# Fitting a nanobody to a bacterial glutaredoxin

A surface that mixes hydrophobic and charged side chains poses a double problem for a binder. It must shield the oily groups from water without stranding a charge or crowding its own backbone. The target here, a glutaredoxin from Spirochaetota, offers such a surface, and the binder is a nanobody (VHH). All structures and outcomes below are predictions, with no laboratory measurement of affinity behind them.

Target sequence: MNFADLPFERKIGQKSDRNIVVYALSTCGFCKKAMSFLDEEGFSYSYIHVDKIPLETKNELKKELKEKFNENVAFPFAIFDDQEHLVGFIRPDWERTLGLEKR

Starting nanobody: QVQLVETGGGLVQAGGSLRLSCAASGNISSALLMGWYRQAPGKQRELVAAITSSGSIKYADSVQGRFTISRDNAKNAVYLQMNSLTPEDTAVYFCNALRFSGDNPGRLKTYWGQGTQVTVSS

Structure prediction before any mutation:
Amino acid sequence: MNFADLPFERKIGQKSDRNIVVYALSTCGFCKKAMSFLDEEGFSYSYIHVDKIPLETKNELKKELKEKFNENVAFPFAIFDDQEHLVGFIRPDWERTLGLEKR
Amino acid sequence: QVQLVETGGGLVQAGGSLRLSCAASGNISSALLMGWYRQAPGKQRELVAAITSSGSIKYADSVQGRFTISRDNAKNAVYLQMNSLTPEDTAVYFCNALRFSGDNPGRLKTYWGQGTQVTVSS
């Protein structure tokens, strides 16, 4: 599929050195927590609410994510620099991935 | 592929105005972000202004209230209106765009123009 045609949104923060893409559901509490975490930490990121696109497109998207990352898709599904991925919002894992581990 | 070409640079006296234009060779309506950066001699490239596909805008503090970014998807273009220019605004100005690269669910690609020189004399 052509991801450039999907209704992604962009949040602009002070930190734009990472490419962060978040696949979310608009009604998902952990998705909201993950994006609030990114906002609080000042990251720029792109996101999409996959519950707001056609079902056939959502199913194709989930298949492509599963195939690329060898991972069952659950939300939030986050991709960092086209390499790393995280499923769900577990704050220590997100902090580690983004280089924010506390002293 | 998106190719970006900047025009409208030049020499202007302090207090003057310039309008930069950025023409895109592809459809820019799908770009997540369009923006203008500038680079002065011996300095790193810095953000000047950015506009998202949804219309959200961010300005650098140094240009807030003097510069205005806009996009015209029908003309396949992005503009930077620069008013109240000072010598500190002297730089090469670059247009950029952020898009997904093809069929990759996590690959974002930034496209850059070649730049246009803006010189503000006192």
């Amino acid at each position: 599929m052509n991801f450039a045609d999907l209704p992604f949104e962009r949040k602009i923060g002070q930190k734009s050195d990472r490419n962060i893409v978040v696949y979310a559901l608009s009604t998902c509490g952990f998705c909201k927590k993950a994006m609030s975490f990114l906002d609080e930490e000042g990251f720029s990121y792109s996101y999409i609410h996959v519950d707001k696109i056609p079902l056939e497109t959502k199913n194709e998207l989930k298949k492509e994510l599963k195939e690329k990352f060898n991972e069952n898709v659950a939300f939030p599904f986050a991709i960092f620099d086209d390499q790393e991925h995280l499923v769900g919002f577990i704050r220590p894992d997100w902090e580690r991935t983004l280089g924010l581990e506390k002293r | 592929q998106v190719q970006l070409v900047e025009t409208g640079g030049g020499l202007v006296q302090a207090g003057g105005s310039l309008r930069l234009s950025c023409a895109a060779s592809g459809n820019i309506s799908s770009a997540l972000l369009m923006g203008w950066y500038r680079q002065a001699p011996g300095k790193q490239r810095e953000l000047v202004a950015a506009i998202t596909s949804s219309g959200s805008i961010k300005y650098a503090d140094s240009v807030q209230g003097r510069f205005t970014i806009s996009r015209d998807n029908a003309k396949n273009a992005v503009y930077l209106q620069m008013n109240s220019l000072t010598p500190e605004d002297t730089a090469v100005y670059f247009c950029n765009a952020l898009r997904f690269s093809g069929d990759n669910p996590g690959r974002l690609k930034t496209y850059w123009g070649q730049g246009t020189q803006v010189t503000v004399s006192s």

Residues are numbered sequentially along each chain, rather than by an antibody convention. In the starting model, the nanobody's CDR1 and CDR2 loops meet the target between A4 and G13. CDR3 runs from the target's N-terminal helix, across strand residues V21, Y23 and I79, to L65, K68 and D82.

Each trial mutates the reference, meaning the best design so far, and is compared with it. Mutations are always in the nanobody.

## Trial 1: D103N

D103N ranks higher than the starting design and becomes the reference. In CDR3, the aspartate only grazes the target's M1, F3 and E64, whereas the asparagine rests against M1. An amide keeps roughly the same shape without the negative charge, which probably suits a position near a glutamate and hydrophobic side chains. Nearby, the binder's N104 loses its hydrogen bond to target K68, and its R107 moves away from that like-charged lysine.

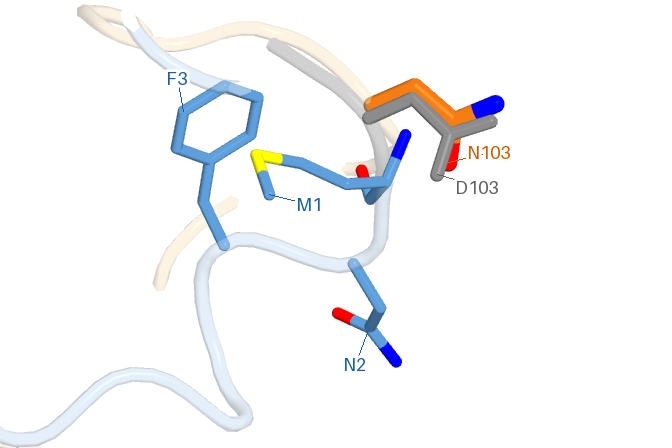
D103N beside target M1, N2 and F3, with the old side chain gray, the new one orange and target residues blue. These views use one predicted model apiece and draw its polar contacts as dashes; the text goes by what most predictions agree on, which may be fewer bonds.

## Trial 2: G102A

G102A ranks far lower. The CDR3 glycine lightly touches target N2 and F3. Alanine makes a backbone hydrogen bond with F3, but the binder's P105 loses its packing against target I79. Glycine allows backbone angles and close approaches that other residues do not, so even a methyl group may unsettle this loop.

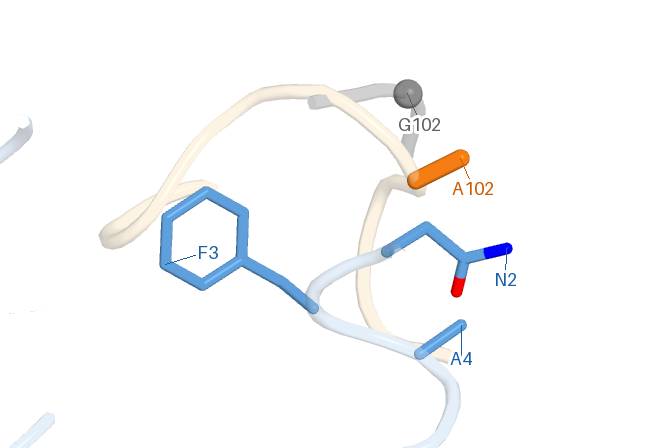
G102A with target N2, F3 and A4.

## Trial 3: L33S

L33S ranks about level with the reference, which stays in place. The CDR1 leucine lies against target I12, while the smaller, polar serine only brushes I12 and R10. The binder's N104 regains its hydrogen bond to K68, and R107 again approaches that lysine. The leucine's hydrophobic contact appears dispensable.

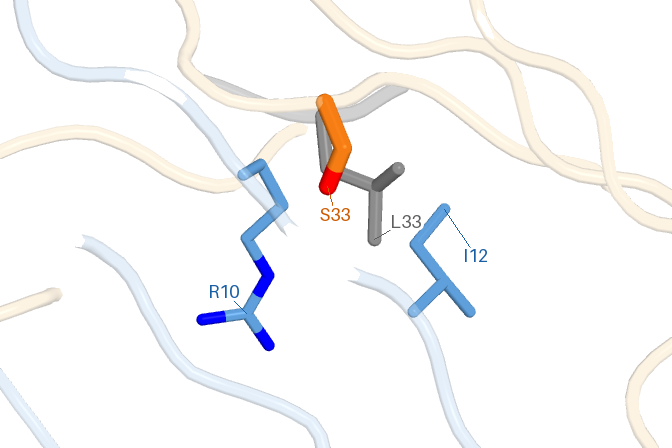
L33S with target R10 and I12.

## Trial 4: L98V

With L98V, the design ranks much lower. Both side chains at this CDR3 position lie against target R10, but with valine the binder's T52 loses contact with R10 and its P105 with I79. The return of the hydrogen bond from N104 to K68 does not compensate. Valine is shorter and branches next to the backbone, so it may support the surrounding loops less well.

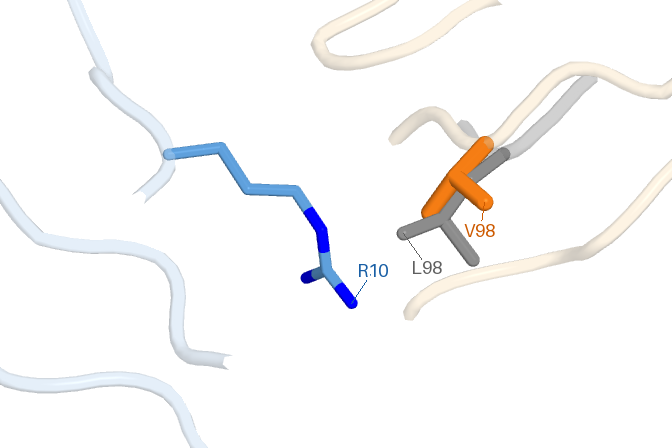
L98V beside target R10.

## Trial 5: K58H

K58H leaves the ranking essentially unchanged and is not kept. The CDR2 lysine lies along target I12 and donates a hydrogen bond to the backbone of G13. Histidine retains only the I12 contact, while elsewhere the binder's R107 draws near target K68. The bond to G13 seems to add little, perhaps because water can satisfy the same groups.

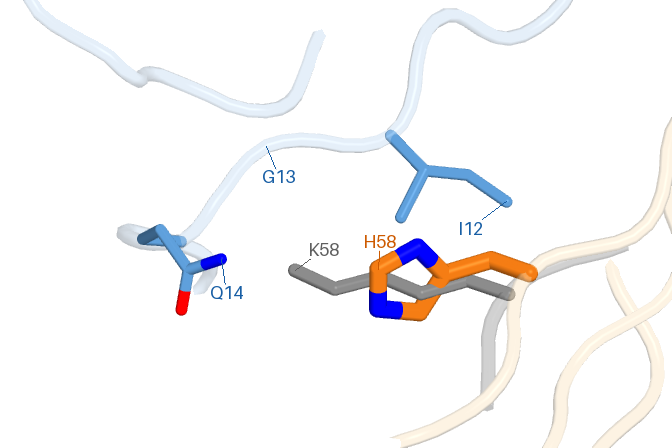
K58H with target I12, G13 and Q14.

## Trial 6: S30T

S30T neither raises nor lowers the rank appreciably, so the reference stands. Serine and threonine at this CDR1 position both skim target A4, and the extra methyl group finds no new partner. The bond between binder N104 and target K68 reappears, again with no evident benefit.

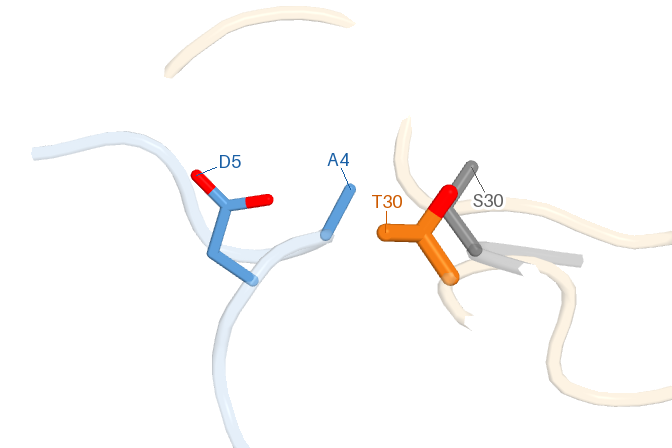
S30T near target A4 and D5.

## Trial 7: L33S + G102A

L33S + G102A ranks far below the reference. Serine 33 gives up the packing on target I12 and only grazes R10. Alanine 102 again bonds to the F3 backbone while the binder's P105 parts from I79. Since L33S alone is neutral and G102A alone is very costly, the alanine is the likely cause.

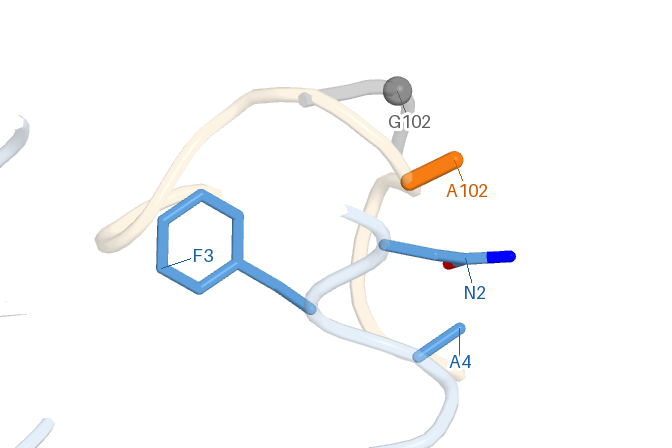
G102A from the paired mutations, with target N2, F3 and A4.

## Trial 8: K58Y + N104S

K58Y + N104S ranks about the same as the reference and is set aside. Tyrosine keeps the contact with target I12 but lacks the lysine's bond to G13. In CDR3, N104 lies against target K68 and hydrogen-bonds to D82, whereas the serine hydroxyl bonds to both. The binder's L32 also picks up target S46. These exchanges bring no net gain.

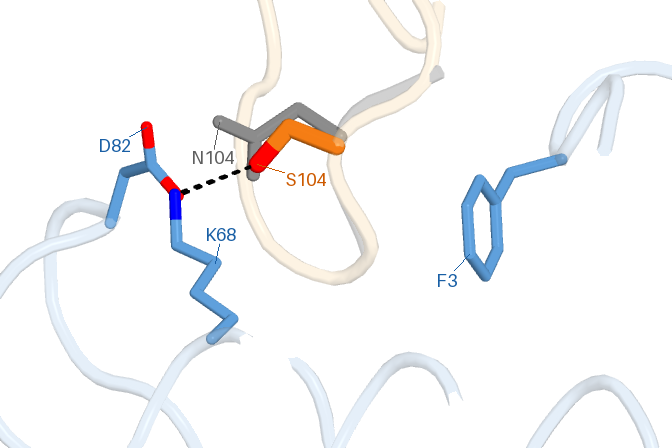
N104S from the paired mutations, with target F3, K68 and D82.

## Trial 9: L33S + K58Y

L33S + K58Y ranks higher, and the new reference carries both mutations along with D103N. Serine 33 withdraws to a light touch on target R10 and I12. Tyrosine 58 trades the lysine's hydrogen bond for packing across both I12 and G13, and the binder's A50 now reaches I12. In CDR3, N104 bonds to target K68, and R107 sits near it again.

A smaller residue at 33 may let I12 settle against CDR2, where a flat ring can cover the target's loop. However, L33S alone is neutral and K58Y has no trial of its own, so the credit belongs to the pair.

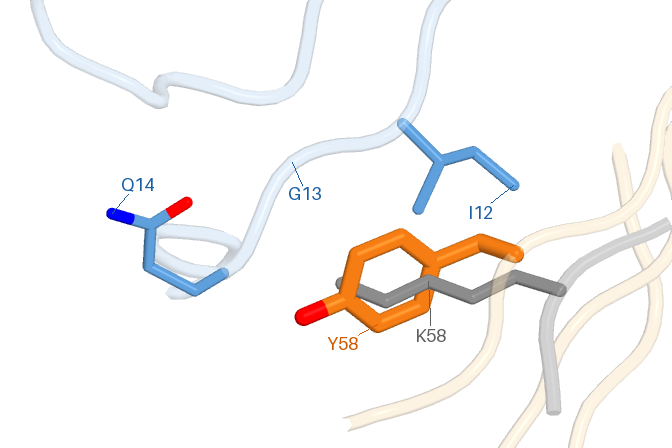
K58Y from the paired mutations, with target I12, G13 and Q14.

## Trial 10: P105N

P105N ranks far lower. The CDR3 proline nestles among target F3, Y23, L65, K68 and I79, with a backbone hydrogen bond to Y23. Asparagine replaces all this with a backbone bond to K68. Although binder L108 gains a backbone bond to target N19, S54 loses E9, N103 loses M1 and N104 loses its bond to K68. A flexible polar residue seems a poor substitute for a rigid ring in this largely hydrophobic pocket.

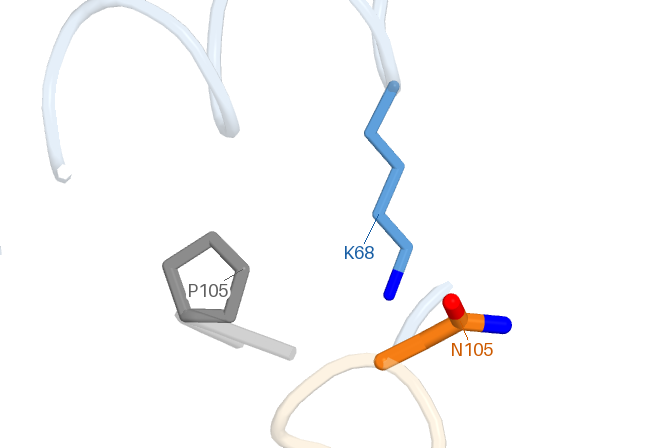
P105N near target K68, with the earlier binder superimposed on the mutant's pose.

## Trial 11: G102A

On the updated reference, G102A again ranks much lower. Glycine's light touch on target N2 and F3 gives way to a backbone bond with F3, while binder P105 loses I79 and N103 loses M1. The changes in CDR1 and CDR2 evidently do not relieve this constraint in CDR3.

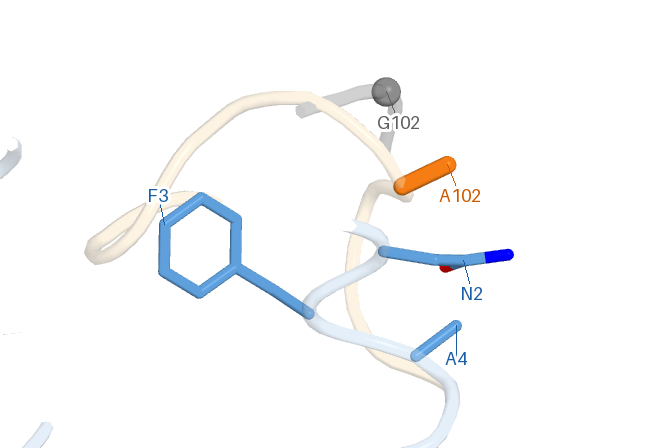
G102A with target N2, F3 and A4.

## Trial 12: N104S

N104S alone ranks on a par with the reference and is not adopted. Asparagine and serine both hydrogen-bond to target K68 and D82. A hydroxyl, like an amide, can donate and accept hydrogen bonds, so it plausibly fills the same role between these opposite charges.

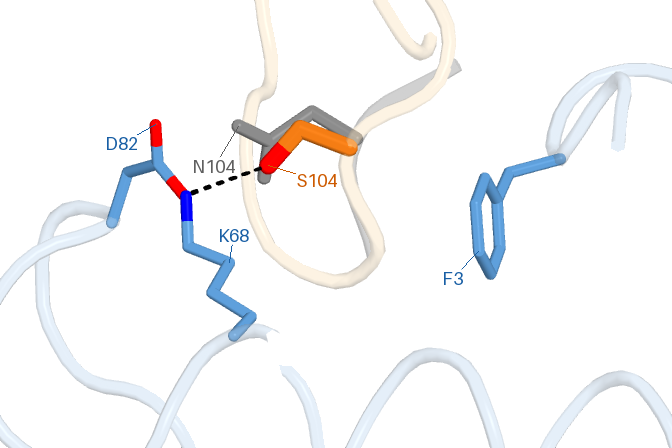
N104S with target F3, K68 and D82.

## Trial 13: N104A

N104A also ranks about level, leaving the reference unchanged. Alanine forfeits the hydrogen bonds to target K68 and D82 and makes only glancing contact with them and F3. This tests the bonds more directly than serine does. They appear to contribute little, possibly because forming them barely repays the cost of displacing water.

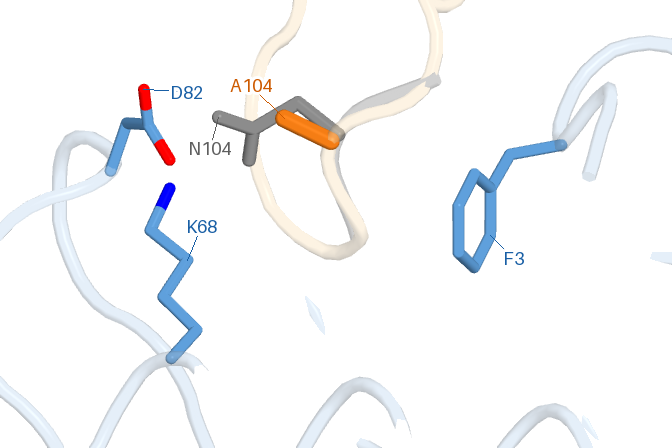
N104A with target F3, K68 and D82.

## Trial 14: N103S + N104S

The ranking holds steady with N103S + N104S, and neither mutation is kept. Serine 104 preserves the bonds to target K68 and D82. Serine 103 gives up the packing on M1 and merely grazes M1, F3 and E64, much as the original aspartate does. This suggests that the gain from D103N owes more to removing the charge than to touching M1.

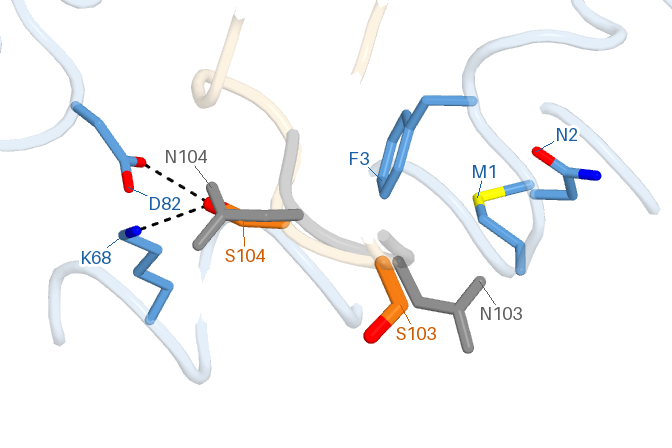
N103S + N104S with target M1, N2, F3, K68 and D82.

## Trial 15: L98V + G102A

L98V + G102A ranks lower. Valine 98 stays against target R10, alanine 102 bonds to the F3 backbone, and binder S101 adds a backbone bond to A4. Meanwhile, binder S54 loses E9, F100 loses A4 and N103 loses M1. The drop is milder than either mutation causes alone, although L98V was tested on an earlier reference. The contacts do not clearly explain that difference.

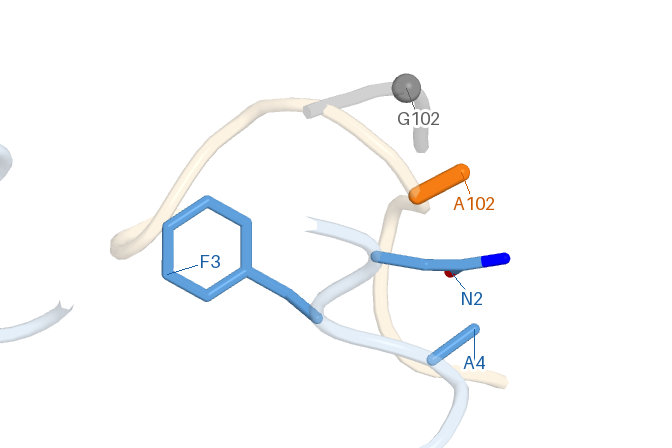
G102A from the paired mutations, with target N2, F3 and A4.

## Trial 16: F100Y

F100Y falls far lower in rank. The CDR3 phenylalanine fits against target F3, A4, F8 and V21, and tyrosine keeps all but A4. Binder S54 and N104 lose their bonds to E9 and D82, respectively, and N103 leaves M1. The added hydroxyl needs both space and a polar partner, which this hydrophobic patch may not provide.

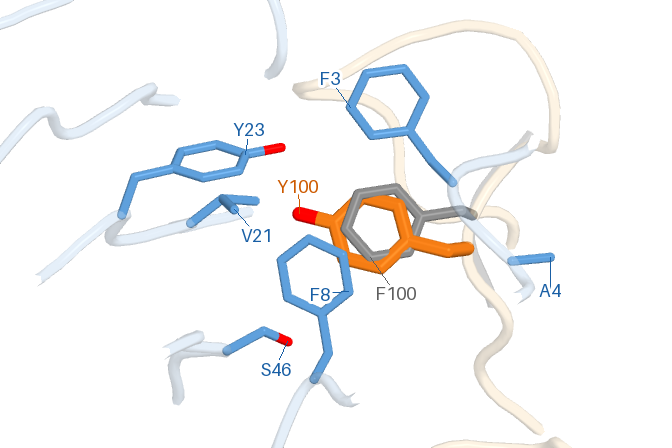
F100Y among target F3, A4, F8, V21, Y23 and S46.

## Trial 17: P105V

P105V ranks far below the reference. Valine touches target F3, E64 and L65, but loses the proline's contacts with Y23, K68 and I79, including the backbone bond to Y23. Binder F100 also loses A4, N103 loses M1, and N104 loses its bond to D82. Since polar and hydrophobic replacements both fare poorly, proline's compact shape and restraint of the backbone probably matter.

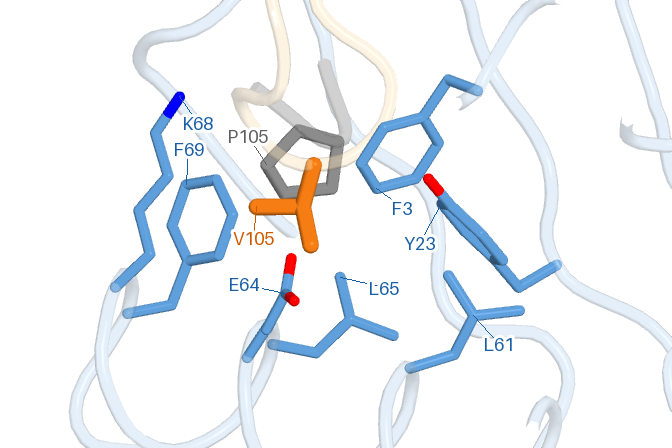
P105V among target F3, Y23, L61, E64, L65, K68 and F69.

## Trial 18: F100I

F100I ranks much lower. Like tyrosine, isoleucine retains target F3, F8 and V21 but misses A4. Binder G102 gains a backbone bond to F3, while S54 loses E9, N103 loses M1 and P105 loses I79. Hydrophobicity alone appears insufficient, since a branched aliphatic group cannot reproduce the flat face of a phenyl ring.

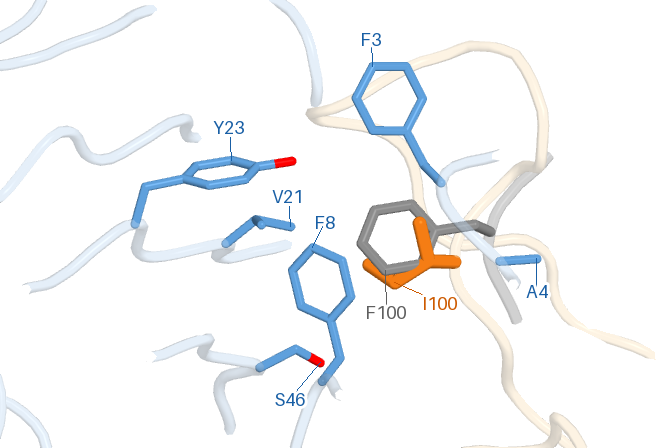
F100I among target F3, A4, F8, V21, Y23 and S46.

## Trial 19: Y58W

Y58W ranks about the same, so tyrosine stays. Tryptophan covers target I12 and G13 as tyrosine does and extends to Q14. This target loop seems to accommodate a larger ring without rewarding the added contact.

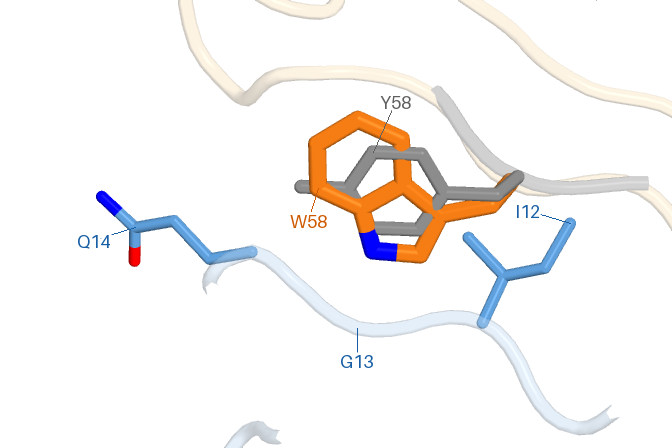
Y58W with target I12, G13 and Q14.

## What this target wants from a binder

The best design overall comes from trial 9 and carries L33S + K58Y + D103N. It ranks far higher than the starting nanobody, and its interface is predicted with confidence.

Final nanobody: QVQLVETGGGLVQAGGSLRLSCAASGNISSALSMGWYRQAPGKQRELVAAITSSGSIYYADSVQGRFTISRDNAKNAVYLQMNSLTPEDTAVYFCNALRFSGNNPGRLKTYWGQGTQVTVSS

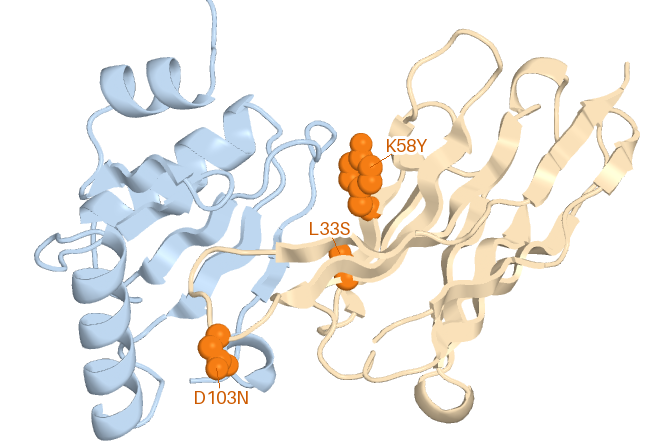
The final complex, with the target pale blue, the binder pale orange and side chains that differ from the start shown as orange spheres.

The predictions favor a closely fitted CDR3. Binder position 100 does best with phenylalanine against target F3, A4, F8 and V21, and position 105 with proline among F3, Y23, L65, K68 and I79. Glycine is preferred at 102, and leucine at 98 beside target R10. At 103, a neutral polar residue is favored over aspartate.

Around target I12 and G13, the models favor a small serine at binder position 33 paired with an aromatic residue at 58, either tyrosine or tryptophan. Positions 30 and 104 tolerate the small substitutions tried. The salt bridge from binder R107 to target D82 and the hydrogen bond from binder S54 to target E9 are present in the final model, but no mutation tests them directly.

The changes to avoid, by these predictions, are a side chain at 102, a shorter branched residue at 98, a hydroxyl or aliphatic replacement at 100, and loss of the proline at 105. An extra hydrogen bond is not expected to make up for disturbing the way CDR3 packs against the target's hydrophobic surface.